Mutations in a minibinder against a Magnetospirillum FeoA-like protein

The starting design is a mostly helical, 88-residue minibinder that lays a short strand along the edge of its target, the ferrous iron transporter FeoA-like domain-containing protein from Magnetospirillum. Nothing here was measured: the structures and outcomes all come from prediction.

Target sequence: MTSLTPDLIQSRRSNQTVRAMPLAQAKIGNVLRVVALRGGGKEIEELAAAGFTPGRLCVVLSLLPGGATLIGLDERRLAIGSNVAAEIWVRLVAG

Starting design: DRIVELTEEEFREFQEVQEFFQEIIYEAEFGGERRRRRRMEEFLAFLADNPRALDLMLALFEALVSDEGEEFFREFLDGIRELRRRNQ

Modelled complex:
């Protein structure tokens, strides 16, 4: 630990926050790659059946009231409620 | 807390109301209760005159607003339901 220097702490925190994040934290216009779908609820299973699986690209089209996120997945448009979006891990696509 | 898939037509309808969503999100984060309520009332007035948008909003809010979510959005859902009931 670096009570040490801010450089080491910042570098470590940056790595943690950049690798993956919940979909619920994404912003309009983010192009994302799905990393993982956590949980085992019926909604997660429905997403997987719809092709929303690790490795897929999606884009955040809008944010919705209640913390929901509207995404584009190919030609499909899926509005995902906040609790489900918090269980989906994505990463920004360098671009 | 749900997942809703929008058809192309529904997405076009959403785009017509998207500005209201952004205003509501802004007021929910930065506004006081009076501003939030005013935005809610303005949106409901718009929906009263736009039945396709009303149907879309009802479907989205029913699916997406959780019982454990923010009370403000739950009040929105109640208002939408009341509008739909009056229009039937």

Binder R2, V4 and L6 form backbone hydrogen bonds with target G81, A79 and R77, while binder R2, E5 and E8 form salt bridges with target E43, R76 and R77. Beside the strand, the binder's helices cover a largely nonpolar patch that includes target L61, L64, P65 and L70. Mutations always refer to the binder, and each is judged against the working design, the best so far.

V4L enlarges a strand residue whose backbone pairs with target A79. Computed binding is essentially unchanged, and the mutation is not kept. Leucine makes the same hydrogen bond, which needs no particular side chain.

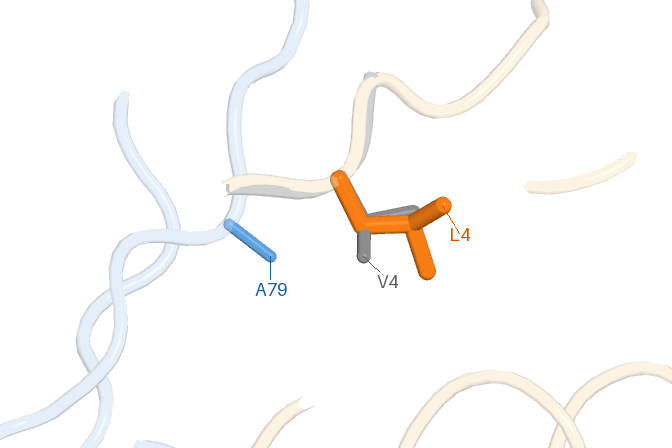
V4L beside target A79, with the old side chain gray, the new one orange and target residues blue. Each close-up shows one of several predicted models, with close polar atoms joined by dashes; the text goes by what most predictions agree on, which may be fewer bonds.

R2K replaces the arginine that reaches target E43 and G81. The design is predicted to bind about as well and is set aside. Lysine keeps the backbone bond but loses the salt bridge, which therefore seems to contribute little.

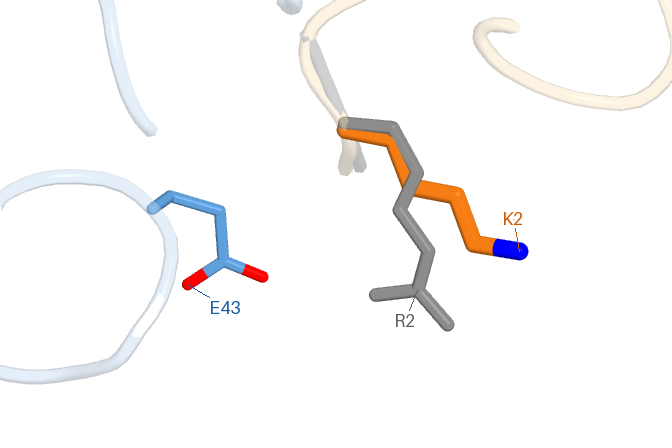
R2K near target E43.

D1S+R2K+E8D combines that lysine with mutations at D1, which has no stable contact, and E8, which pairs with target R77. This is a better predicted binder and becomes the working design. S1 grazes target E43, K2 lies against target E43 and V84, and D8 retains the salt bridge. Removing a negative charge near target E43 may help, though D1S is not tested alone.

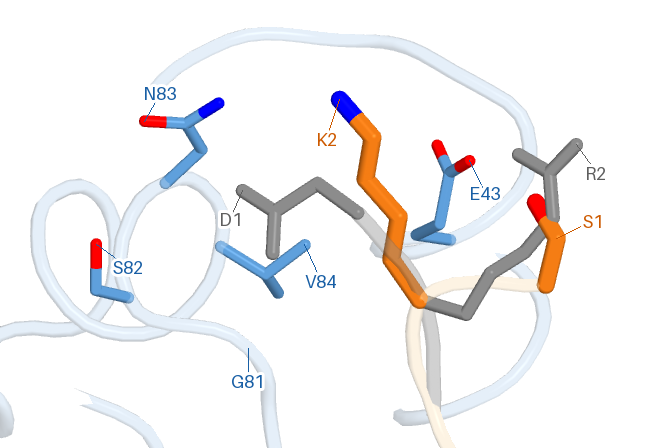
D1S and R2K with target E43 and G81 through V84.

L6F puts a ring in place of the leucine resting on target L70. Computed binding goes down, so leucine stays. F6 adds target A79, and binder Q18 gains contacts with target L61 and S62. These gains do not explain the decline.

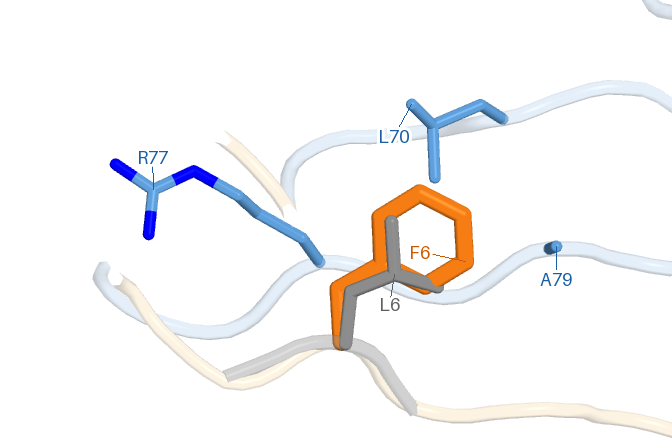
L6F among target L70, R77 and A79.

F21Y adds a hydroxyl to the ring covering target L64 and P65. The design is predicted to bind worse and is dropped. Tyrosine meets the same residues, so the cost may lie in placing a polar group against a nonpolar surface.

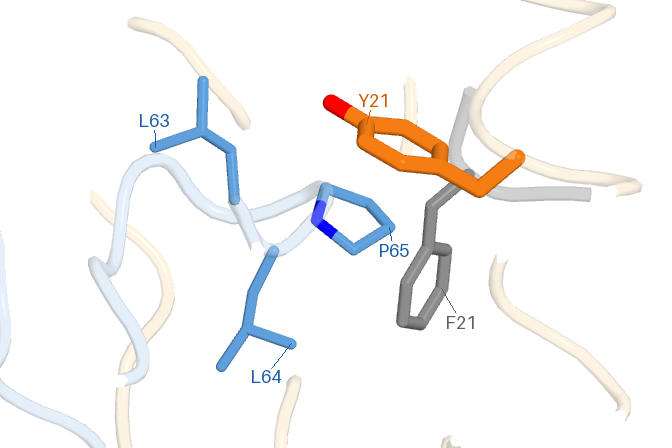
F21Y beside target L63, L64 and P65.

I3L+F14N+F72R changes I3, which touches target E43 and L47, F14, which covers target S62, L64 and L70, and F72, which sits on target P65. Computed binding falls sharply, and none is kept. L3 retains only target L47, N14 trades its packing for a hydrogen bond to target S62, and R72 has no lasting contact. Losing the aromatic cover is a plausible cause.

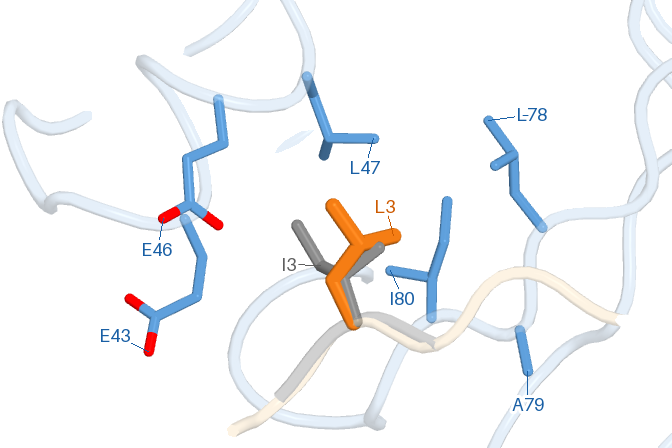
I3L with target E43, E46, L47 and L78 through I80.

F14L+F21V+Q22L shrinks the rings over target S62, L64, P65 and L70, and replaces a glutamine touching target I28. The result is a poorer predicted binder, and is discarded. V21 and L22 keep their partners, but L14 reaches only target L64. Smaller side chains probably fill this surface less well.

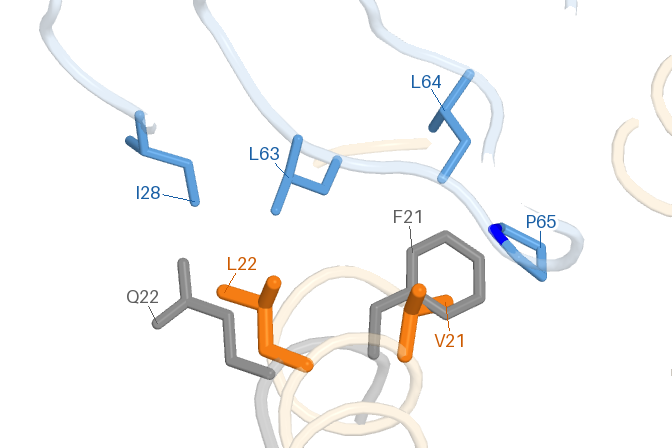
F21V and Q22L with target I28, L63, L64 and P65.

L6F+I25S+L64V alters L6, on target L70, I25, which skims target L63 through P65, and binder L64, which lies against target A68 and A79 through G81. It is predicted to bind much worse and is not adopted. F6 still meets target L70, S25 brushes only target L63, and V64 keeps only target A68. Valine may be too short to reach the target strand, although L6F already carries a cost in this background.

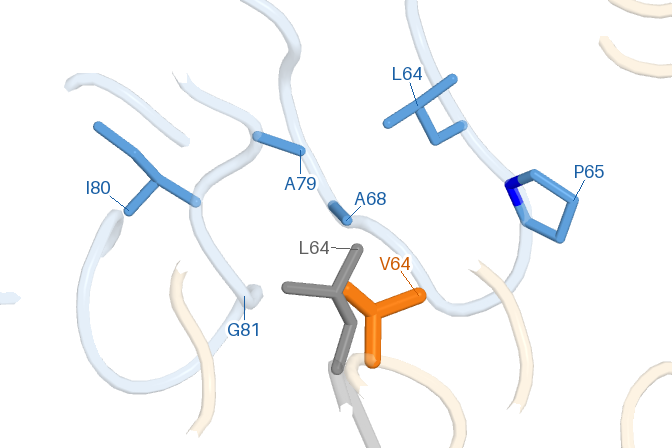
Binder L64V near target A68 and A79 through G81.

K2N+E5W+L64K changes K2, next to target E43 and V84, E5, paired with target R76, and again binder L64. Computed binding drops steeply, and the working design stands. The binder can no longer be placed reliably. A lost salt bridge and a charge in a nonpolar site could both contribute.

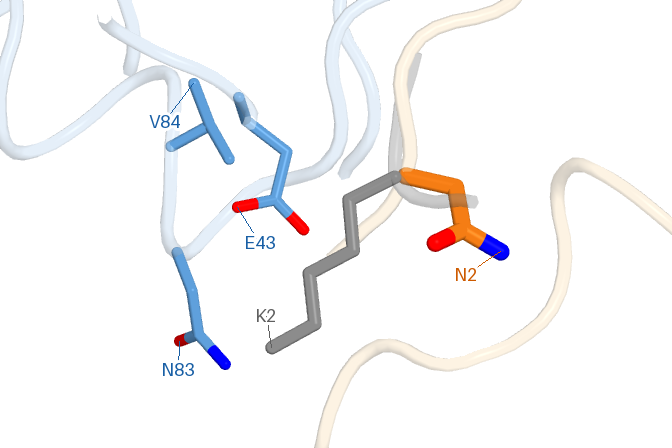
K2N near target E43, N83 and V84.

L6K+F21N+I25M replaces the side chains meeting target L70 and L63 through P65. This is a far poorer predicted binder and is also dropped. Its position on the target is uncertain, perhaps because lysine and asparagine are ill suited to covering leucine and proline.

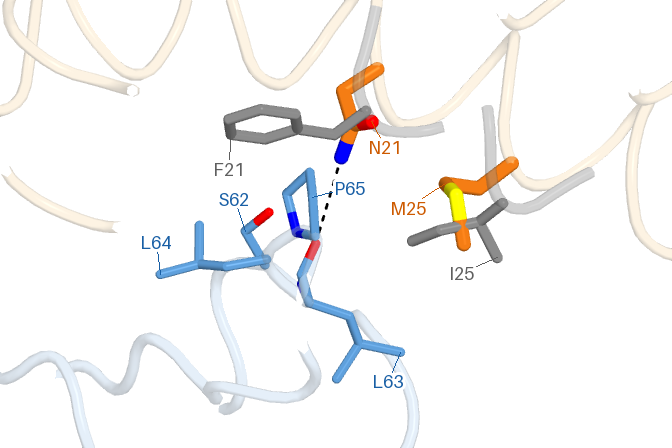
F21N and I25M beside target S62 through P65.

L64E alone makes the binder's contact with target A68 and A79 through G81 acidic. The design is predicted to bind far worse, so leucine remains. No dependable binding arrangement emerges. A carboxylate here would likely give up water without finding a positive partner.

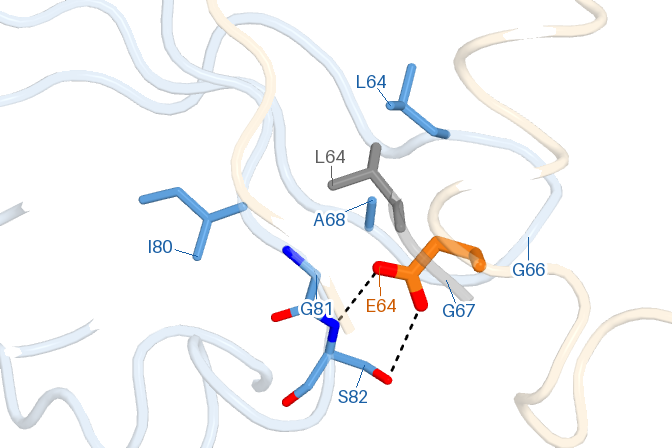
Binder L64E near target G66 through A68 and I80 through S82.

F73E makes a residue acidic that only lightly touches target P65. Computed binding goes up, and this becomes the working design. E73 lies against target G66, while binder L64 loses target A68. The rim of the interface is probably wet enough to accept a charge, but the contacts offer no clear reason for the gain.

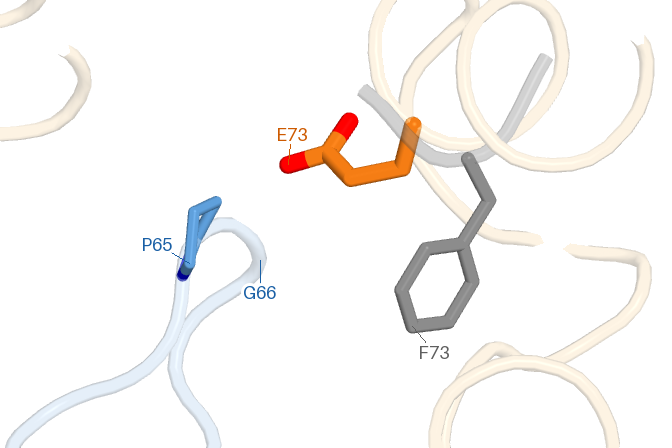
F73E beside target P65 and G66.

S1D+F11Y+F14Y+I24V alters S1, near target E43, F11, on target L61, L70 and R77, F14, on target S62, L64 and L70, and I24, on target P65. It is a poorer predicted binder and is not kept. Y11 holds its contacts, Y14 exchanges target L70 for a hydrogen bond to the backbone of target L63, and V24 loses touch. D1 brings a like charge close to target E43, so repulsion may share the blame with lost packing.

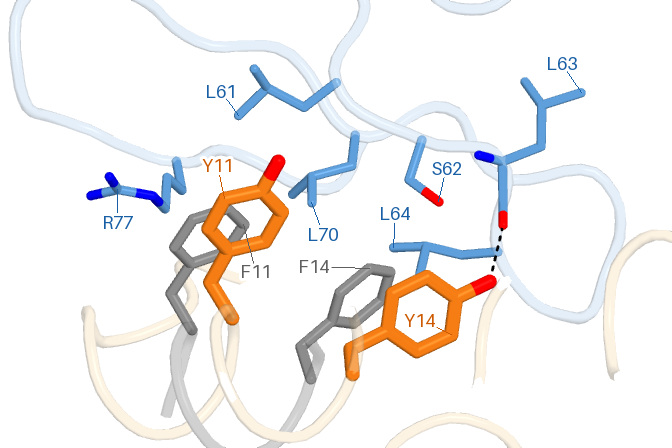
F11Y and F14Y with target L61 through L64, L70 and R77.

L6F+F14W+L64F enlarges L6 and F14, which both touch target L70, and binder L64, now touching only target A79. The design is predicted to bind better, and all three are carried forward. F6 spans target L64, L70 and A79. W14 hydrogen-bonds to target S62 and covers target L64 and P65, while F64 reaches target A68, A79 and G81. Since L6F alone lowered computed binding earlier, its value may depend on its neighbors, with the rings filling the surface together.

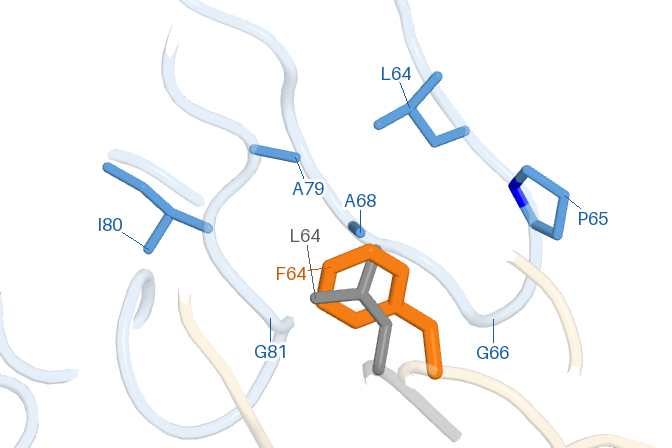
Binder L64F with target L64 through G66, A68 and A79 through G81.

F6Y+F61L+F64L changes the rings at 6 and 64, which flank target A79, and F61, which rests on target P65. Computed binding goes down a long way, and the phenylalanines stay. No trustworthy placement is found. Leucine served at 64 before, so the new hydroxyl, the smaller residue at 61 or the combination may be responsible.

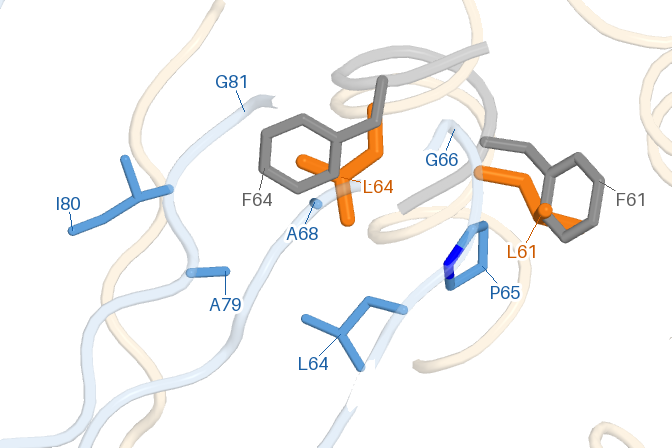
F61L and F64L near target L64, P65, A68 and A79.

F11Y+I25K+E41R+L56F changes the ring on target L61, L70 and R77, plus three residues with no stable target contact. This is a better predicted binder and takes over as the working design. Y11 keeps the same partners, and the other three still have none. Elsewhere, binder E68 gains a hydrogen bond to target S82 and binder E73 meets target P65. The benefit may be indirect, and no single mutation can be credited.

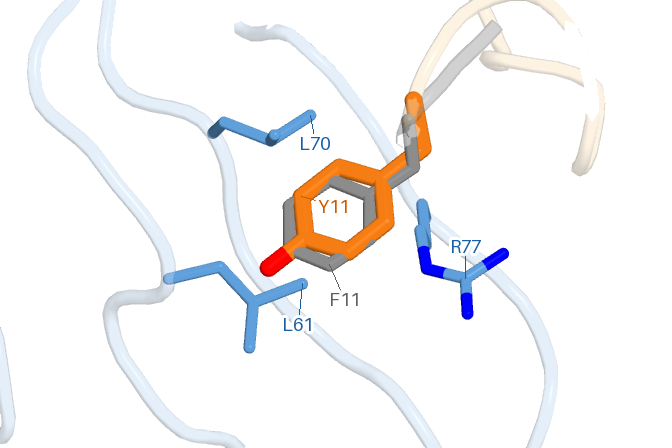
F11Y with target L61, L70 and R77.

K2Q+I3Q+E5Q+Q22L replaces K2, bonded to target G81, I3, nestled among target E43, L47, I80 and V84, E5, paired with target R76, and Q22, which grazes target L63. The design is predicted to bind much worse and is discarded. Q2 keeps the backbone bond and L22 loses contact. Q3 gains hydrogen bonds to target E43 and E46 but gives up target I80 and V84, while Q5 loses the salt bridge. The new polar contacts apparently cannot repay those losses.

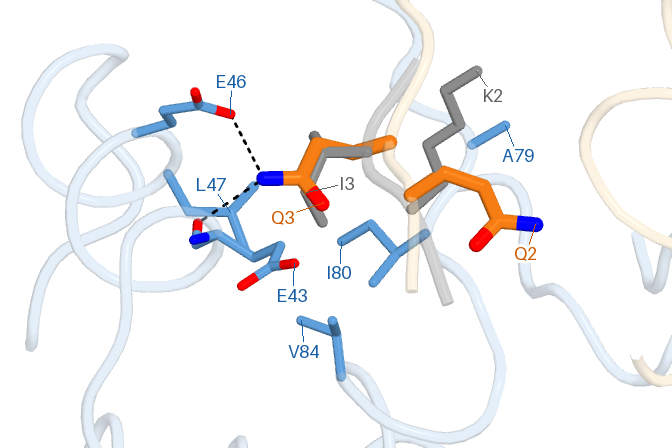
K2Q and I3Q with target E43, E46, L47, I80 and V84.

The best design overall carries D1S+R2K+L6F+E8D+F11Y+F14W+I25K+E41R+L56F+L64F+F73E. It is a far better predicted binder than the start, and its interface is modelled with confidence.

Final design: SKIVEFTDEEYREWQEVQEFFQEIKYEAEFGGERRRRRRMREFLAFLADNPRALDFMLALFEAFVSDEGEEFEREFLDGIRELRRRNQ

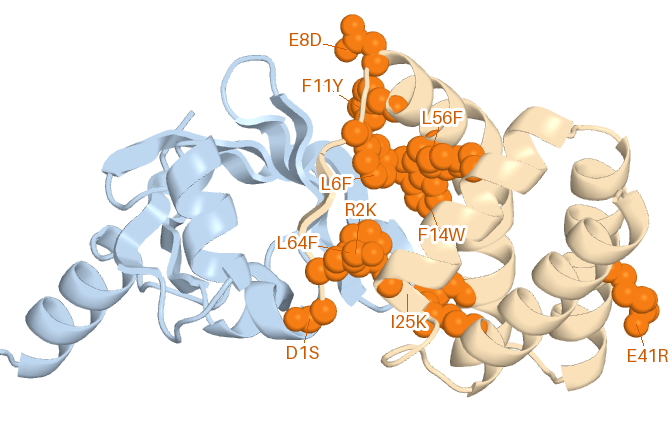
The final complex, with the target pale blue, the binder pale orange and side chains that differ from the start as orange spheres.

The predictions favor a binder strand whose backbone at 2, 4 and 6 pairs with target G81, A79 and R77, with some freedom of side chain at 2 and 4. The best designs keep isoleucine at 3 against target L47, I80 and V84, and acids at 5 and 8 facing target R76 and R77. Over the nonpolar patch, they favor F6, W14 and F64 as a set, phenylalanine or tyrosine at 11, and phenylalanines at 21 and 61 against target P65. Polar groups suit the rim, as at binder E68 and E73.

The clearest things to avoid are an acid at binder 64 and a hydroxyl on the ring at 21. Evidence from combined mutations also argues against small side chains at 14, 21 and 61, a negative charge at 1 beside target E43, and trading nonpolar packing for hydrogen bonds.